Tuning a minibinder against a bacterial nucleotidyltransferase

The starting design is a 91-residue minibinder that lays its second and third helices against a mostly helical surface of a bacterial nucleotidyltransferase. Structures and outcomes alike come from computation here, and none is measured.

Target sequence: MKKNERLQQLTNAYQRLRESLEFPLSEPLVLDAAIQRFEFTFELAWKTLKIILEDQGFLCHSPKSCLKEAFKMGWIHDEENWIGLLKARNMTSHVYDEGMARDIYKTIKDKHHLFQSLILALNAIQLSEL

Starting binder sequence: NIMTKEQAEKIVKLKEELIELVEKDKKLSPQQKRLIIKLLNLIIKLVKKIEGEEDTKDVVEDIIDDLEIIKVFMNDEEKKVIDKIIKELKQ

Computed backbone of the complex, before any changes:
Amino acid sequence: MKKNERLQQLTNAYQRLRESLEFPLSEPLVLDAAIQRFEFTFELAWKTLKIILEDQGFLCHSPKSCLKEAFKMGWIHDEENWIGLLKARNMTSHVYDEGMARDIYKTIKDKHHLFQSLILALNAIQLSEL
Amino acid sequence: NIMTKEQAEKIVKLKEELIELVEKDKKLSPQQKRLIIKLLNLIIKLVKKIEGEEDTKDVVEDIIDDLEIIKVFMNDEEKKVIDKIIKELKQ
Repeated sequence: MKKNERLQQLTNAYQRLRESLEFPLSEPLVLDAAIQRFEFTFELAWKTLKIILEDQGFLCHSPKSCLKEAFKMGWIHDEENWIGLLKARNMTSHVYDEGMARDIYKTIKDKHHLFQSLILALNAIQLSEL
Repeated sequence: NIMTKEQAEKIVKLKEELIELVEKDKKLSPQQKRLIIKLLNLIIKLVKKIEGEEDTKDVVEDIIDDLEIIKVFMNDEEKKVIDKIIKELKQ
């Protein structure tokens, strides 16, 4: 699969996540949709990052290690906020009450813009290889 | 199709217009503005590199794909300028 296709898939996933965040939490299923779309977006983000890092000669095999490598490369910033997103993603597998879900949602709402910065950074790297 | 000097110059003018809109866009963070402007400058560098060259279809398609990605993060006014750049690239 072309790197451009992976970046487009990630961009589309992030756009759907952003759209879910435009609705009030009082709307039915908004909380569940935001968390599900966040999980999908995060999965695509670190796997796209992995592919682009491997093309540059760097191996990583987990979300944490791929993010760590991207920080070393200077491709992403705000390490504390990215760690917050990673913790939220890991917690989605263990959500057992609405309080946890709302805490995860607050993290998503506050920090989802990091996906936009990642997409723009990876796009610039791809253009530099042309 | 070979990109003419006139096409390249028109794209450069549209990019300058777009950068002005991006700098004034209050919904973008300073970091996001810098990344978008960096992307737009890379695109213009490629446009100038392919000016007058043959067999550039793949590069033009890659530029259009990147502009479509940037467009997702843009407001309505910025999107209109991006659409003009894409239209020029497709001629």

Along the binder's second helix, Q32, L35, I36, L39, L42, I43 and L46 follow the target from Q116 to L130. On its third helix, D62 and D66 meet the far end of that stretch, while I69, V72 and F73 reach target residues from L7 to R18. Each design below makes replacements in the binder and is compared with its parent, the best design up to that point.

Problem: Binder Q31 only grazes target H77, D78 and S117, and I70 grazes N123. What do Q31->Y and I70->L do?

Solution: The pair is predicted to strengthen binding and becomes the parent. Y31 rests against target H77 and S117, L70 brushes L120, and binder Q32 gains a hydrogen bond to S117. The broad ring plausibly covers more surface, though neither replacement is tested alone.

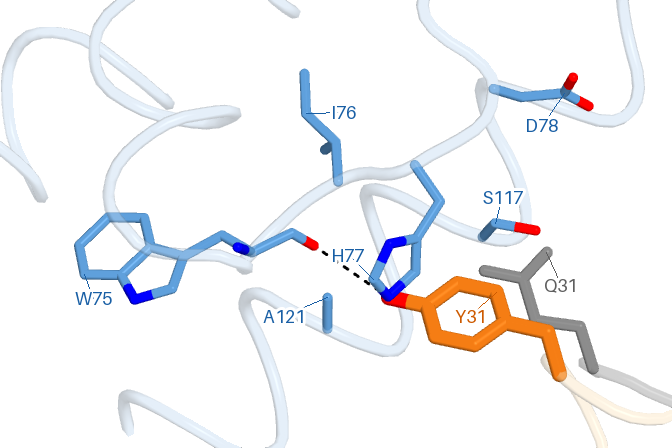
Q31->Y, with the old side chain gray, the new one orange and target residues, including W75, H77 and S117, blue. Each close-up shows one of several predicted models, with close polar atoms joined by dashes; the description keeps to bonds found in a majority of the models.

Problem: Binder L35 lies against target S117, L120 and A121, while D65 scarcely reaches N4 and Q8. How do L35->E and D65->Y fare?

Solution: This design ranks far lower, with no reliable placement on the target. Burying a charge where leucine meets largely nonpolar surface is a likely cost, but the tyrosine may contribute.

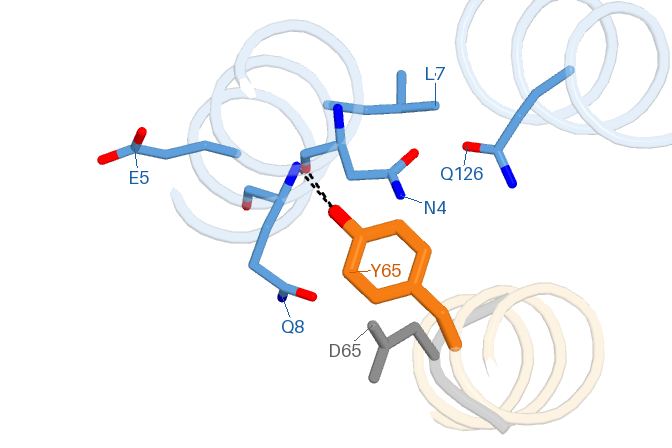
D65->Y near target N4, L7 and Q8.

Problem: Binder L39 sits against target N123, A124 and L127. What follows from L39->Y?

Solution: Predicted binding weakens sharply, and no dependable pose emerges. This position lies in the middle of the interface, where there is probably too little room for a tyrosine ring.

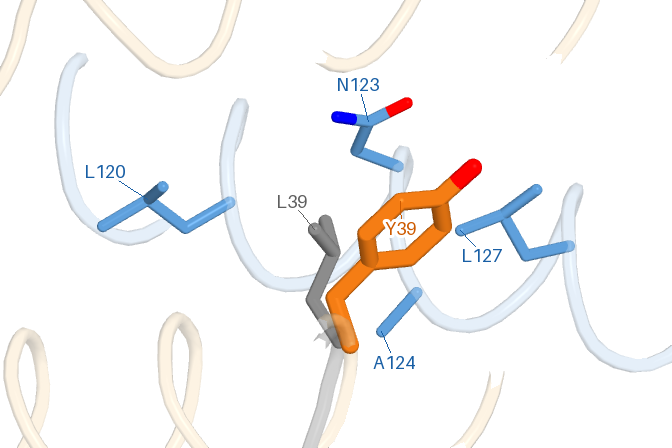
L39->Y overlaid on the parent's pose, with target L120, N123, A124 and L127.

Problem: Binder I36 contacts target L120. What is the effect of I36->P?

Solution: The design ranks lower. The binder adopts a different pose, in which P36 has no lasting target contact. Proline lacks the backbone hydrogen that a helix uses for bonding, so it may distort this binding helix.

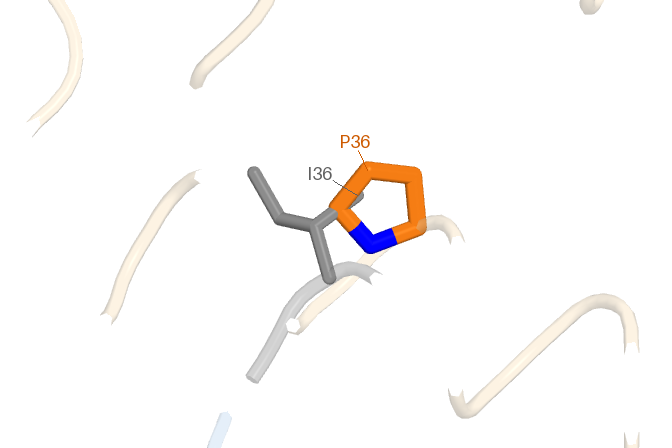
I36->P, with the old binder overlaid on the new pose and no target residue close enough to draw.

Problem: Binder L42 touches target A124, L127 and S128, and L46 touches L130. What happens with L42->F and L46->R?

Solution: Together they are predicted to destabilize the complex severely, leaving its arrangement uncertain. Added bulk at one position or charge at the other could spoil the fit against the target's leucines.

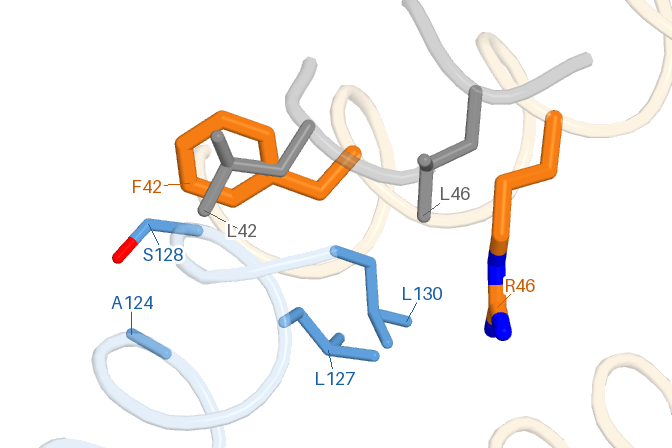
L42->F and L46->R beside target A124, L127, S128 and L130.

Problem: With binder L42 again starting against target A124, L127 and S128, what does L42->R do alone?

Solution: It is predicted to weaken binding. R42 still touches L127 and S128 and forms a hydrogen bond to the A124 backbone. That bond apparently does not repay the loss of a compact nonpolar side chain.

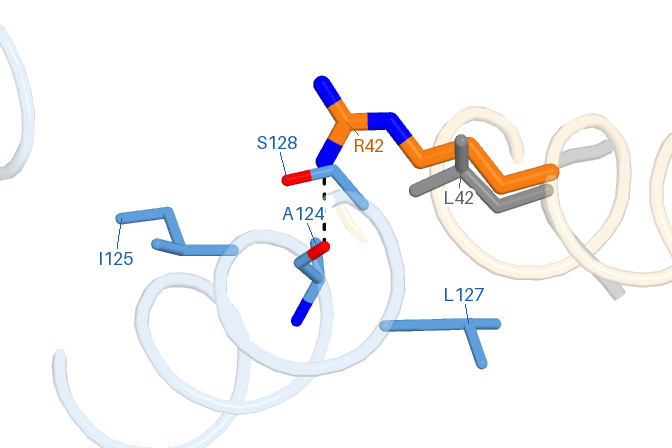
L42->R beside target A124, L127 and S128.

Problem: Binder I69 meets target L7, Q8 and T11, while F73 meets Y14, Q116, I119 and L120. How do I69->Q and F73->K compare with the parent?

Solution: They rank far lower, and the binder cannot be placed with confidence. Making both side chains polar probably strips the third helix of much of its hydrophobic grip.

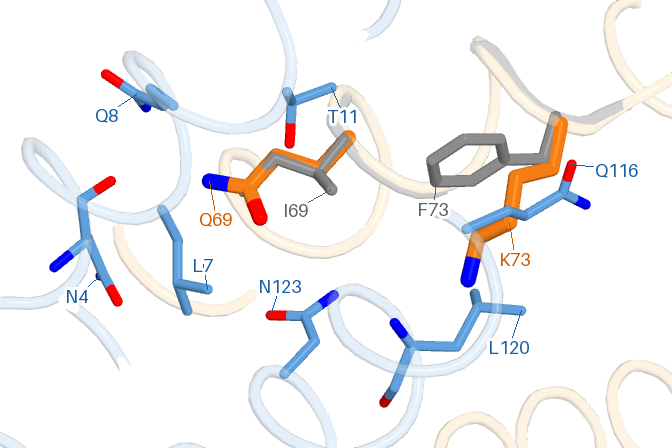
I69->Q and F73->K overlaid on the parent's pose, with target L7, T11, Q116 and L120.

Problem: Binder L42 covers target A124, L127 and S128. What comes of L42->N, a neutral replacement of similar size?

Solution: The replacement is predicted to destabilize the complex. Like arginine, N42 bonds to the A124 backbone and stays against L127 and S128. Both polar residues fall short of leucine, suggesting that this spot prefers a nonpolar partner.

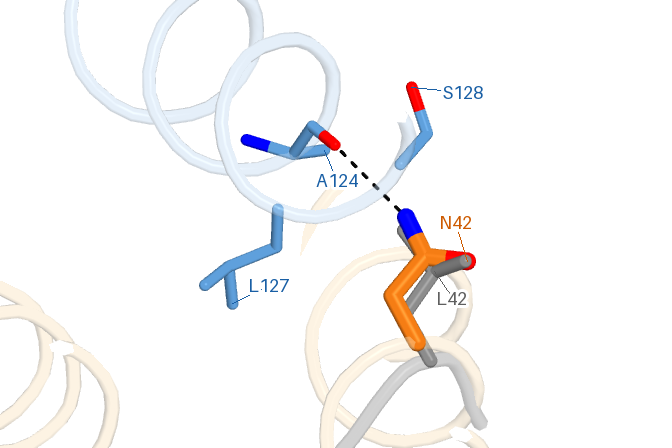
L42->N beside target A124, L127 and S128.

Problem: Binder Q32 touches target Q116 and L120 and hydrogen-bonds to S117, I36 touches L120, and L39 meets N123, A124 and L127. What do Q32->D, I36->L and L39->N do together?

Solution: The combination ranks far lower and yields no trustworthy pose. With no contacts to inspect, the loss cannot be assigned to any one replacement.

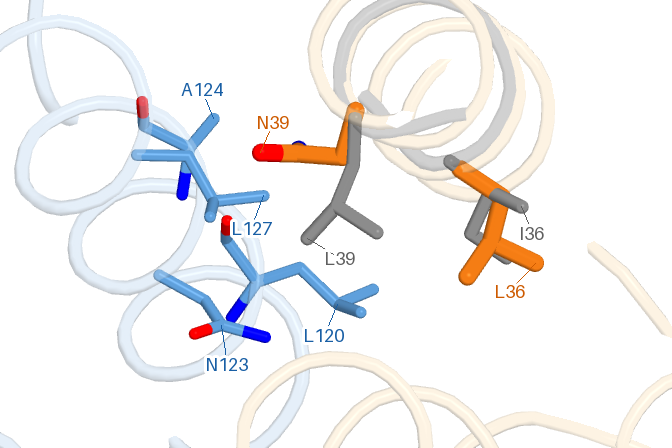
L39->N and I36->L overlaid on the parent's pose, with target L120, N123, A124 and L127.

Problem: Binder D66 lies against target N123 and L127. What does D66->A bring?

Solution: This single replacement is predicted to strengthen binding greatly, giving a new parent. A66 keeps the L127 contact, its backbone hydrogen-bonds to N123, and binder I69 now reaches N123 too. Alanine likely spares the cost of burying a charge beside leucine, and it also favors a helix.

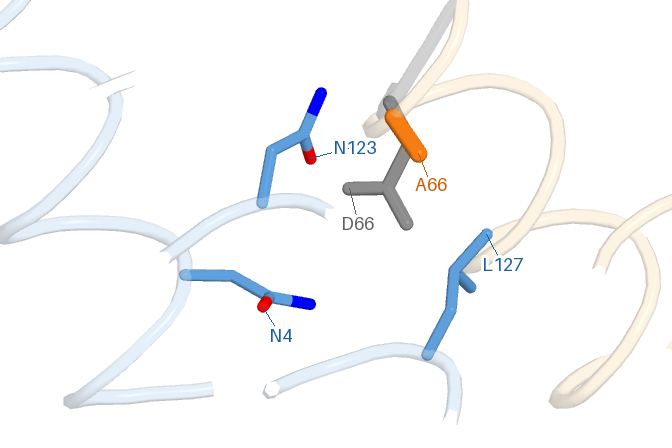
D66->A near target N4, N123 and L127.

Problem: In this parent, binder Y31 touches target H77 and S117 and bonds to the W75 backbone. Q32 contacts Q116, S117 and L120, and A66 contacts N123 and L127. How do Y31->Q, Q32->F and A66->V fare?

Solution: The design ranks lower. Q31 only skims target H77, while F32 and V66 keep their neighbors but lose the hydrogen bonds to S117 and N123. Binder I36, L39 and L42 also shed contacts despite gains elsewhere, so the bulkier residues may be unsettling the fit.

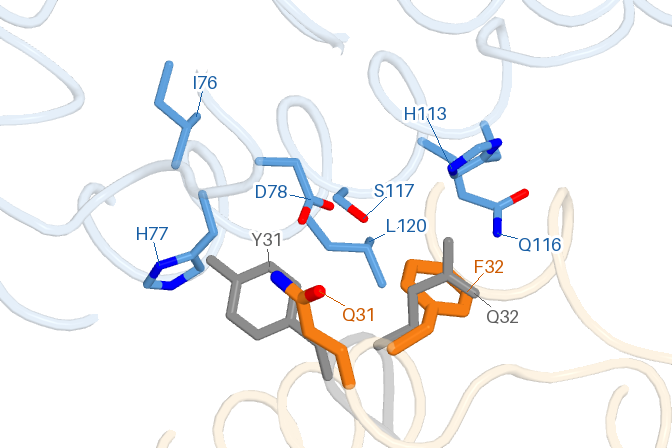
Y31->Q and Q32->F near target H77, Q116, S117 and L120.

Problem: Binder E16, on the first helix, has no consistent target contact. What does E16->D change?

Solution: The ranking is essentially unchanged, and the parent stays. D16 also makes no regular contact, as one might expect when an acid replaces another away from the interface.

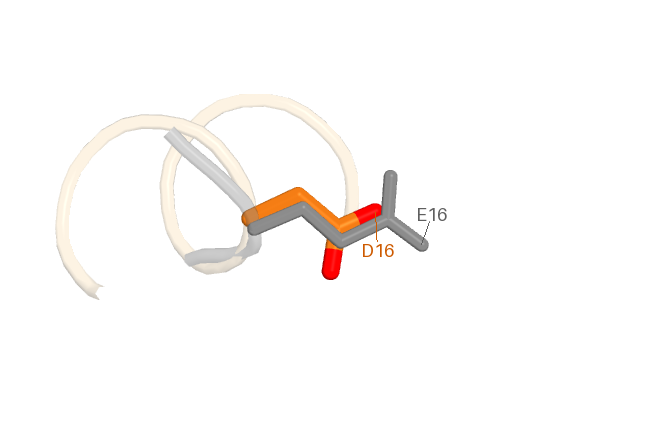
E16->D, with no target residue close enough to draw.

Problem: Binder Y31 rests on target H77 and S117 and bonds to the W75 backbone, while I36 touches L120. What about Y31->F with I36->T?

Solution: Predicted binding holds about level, so the parent is retained. F31 keeps the H77 and S117 contacts without the hydrogen bond, and T36 only brushes L120. The ring seems to matter more than its hydroxyl.

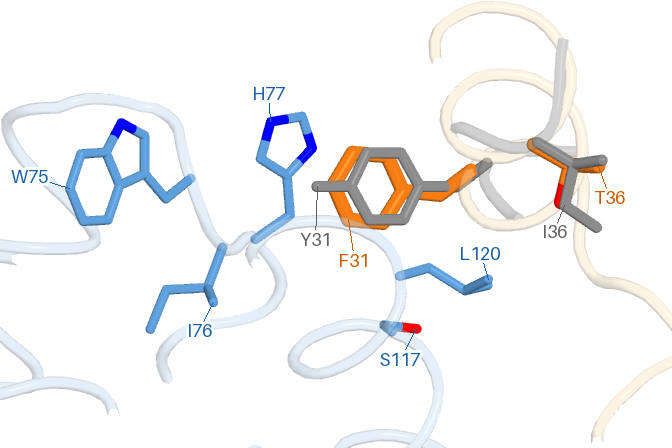
Y31->F and I36->T with target W75, H77, S117 and L120.

Problem: Binder L35 contacts target S117, L120 and A121, L39 contacts N123, A124 and L127, and F73 contacts Y14, Q116, I119 and L120. What results from L35->F, L39->V and F73->L?

Solution: The trio is predicted to weaken binding greatly. The pose shifts, and none of the new side chains holds a stable target contact. All are still hydrophobic, so shape is the likelier problem, though the responsible position is unclear.

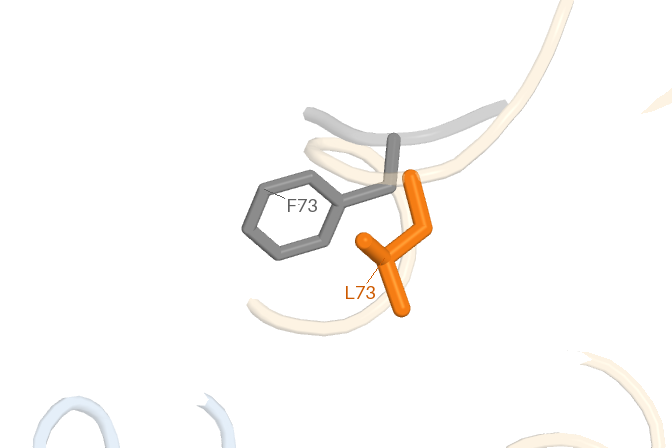
F73->L, with the old binder overlaid on the new pose and no target residue close enough to draw.

Problem: Binder K27 sits in a loop without regular target contact, while D62 bonds to target N4 and touches L130. What do K27->D and D62->K do?

Solution: The design ranks about equal, and the parent stands. D27 stays out of contact, and K62 keeps L130 while giving up N4. That hydrogen bond appears dispensable.

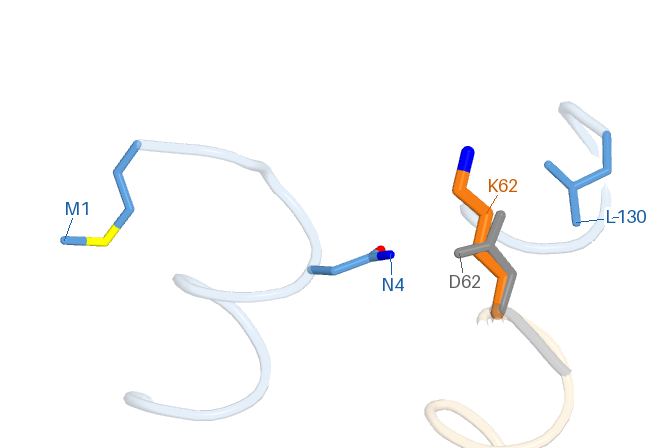
D62->K near target M1, N4 and L130.

Problem: Binder Q32 contacts target Q116, S117 and L120, L39 contacts N123, A124 and L127, and D62 contacts N4 and L130. How do Q32->D, L39->N and D62->K work out?

Solution: They are predicted to stabilize the complex and are carried forward as the parent. D32 hydrogen-bonds to target Q116 and S117, and K62 touches L130. N39 keeps leucine's neighbors while bonding to N123 and the backbone of L120 and A124. Such well-partnered polar groups may explain the gain, although none is isolated. D32 and N39 fared poorly earlier, alongside binder L36, D62 and D66, so their value seems to depend on context.

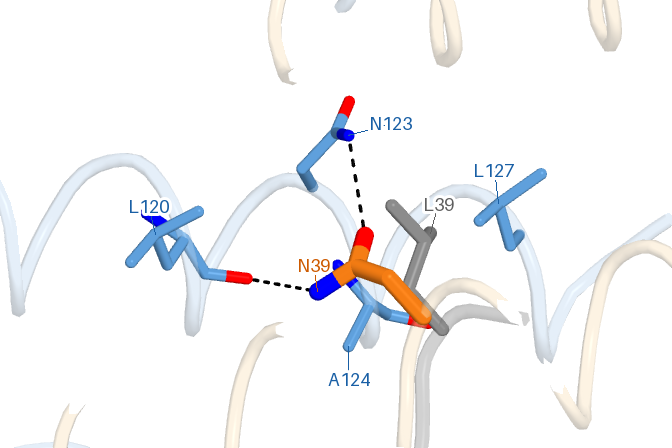
L39->N among target L120, N123, A124 and L127.

Problem: Binder K49 grazes target L130, D65 grazes Q8, and F73 lies against Y14, Q116, I119 and L120. What is the effect of K49->R, D65->G and F73->V?

Solution: The ranking hardly moves, and the parent remains. R49 bonds to the target's L130 backbone, G65 has no persistent contact, and V73 retains only Q116. Gains and losses may cancel, or the ring may matter less than its contacts suggest.

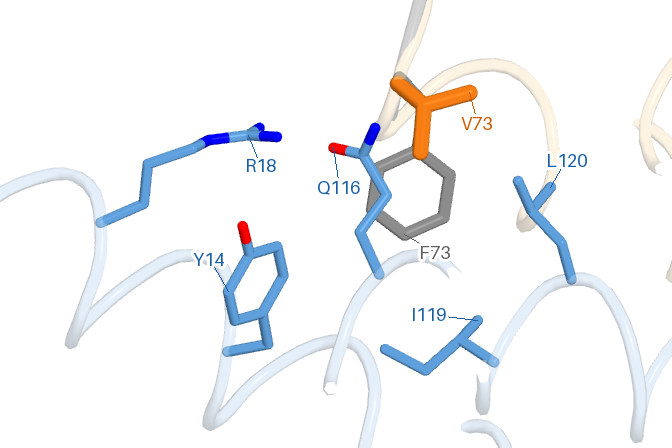
F73->V near target Y14, R18, Q116, I119 and L120.

The best design overall carries Q31->Y, Q32->D, L39->N, D62->K, D66->A and I70->L. It ranks far higher than the start, with a confidently predicted interface.

Final binder sequence: NIMTKEQAEKIVKLKEELIELVEKDKKLSPYDKRLIIKNLNLIIKLVKKIEGEEDTKDVVEKIIDALEILKVFMNDEEKKVIDKIIKELKQ

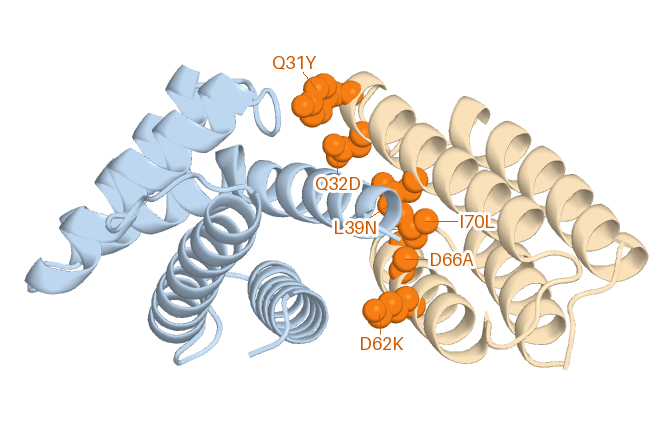
The final complex, with the target pale blue, the binder pale orange and side chains that differ from the start as orange spheres.

The predictions favor a binder that follows the target from Q116 to L130 with closely fitting side chains. The clearest gain comes from small, uncharged alanine at binder position 66, facing target N123 and L127. Leucine is preferred at 42, and the best design keeps nonpolar L35, I36, I43, L46 and I69. An aromatic ring at 31 suits target H77 and S117. Binder V72 and F73 cover the region around target T11 to R18, although valine at 73 is tolerated in one combination.

Polar residues are favored where they find partners, as binder D32 and N39 do in the design that also has K62 and A66. A new hydrogen bond alone is no guarantee, as position 42 shows. The predictions argue against tyrosine at 39, proline at 36 and arginine or asparagine at 42. More tentatively, they discourage charge at 35 or 46, making 69 and 73 polar together, and reshaping several central hydrophobic side chains at once.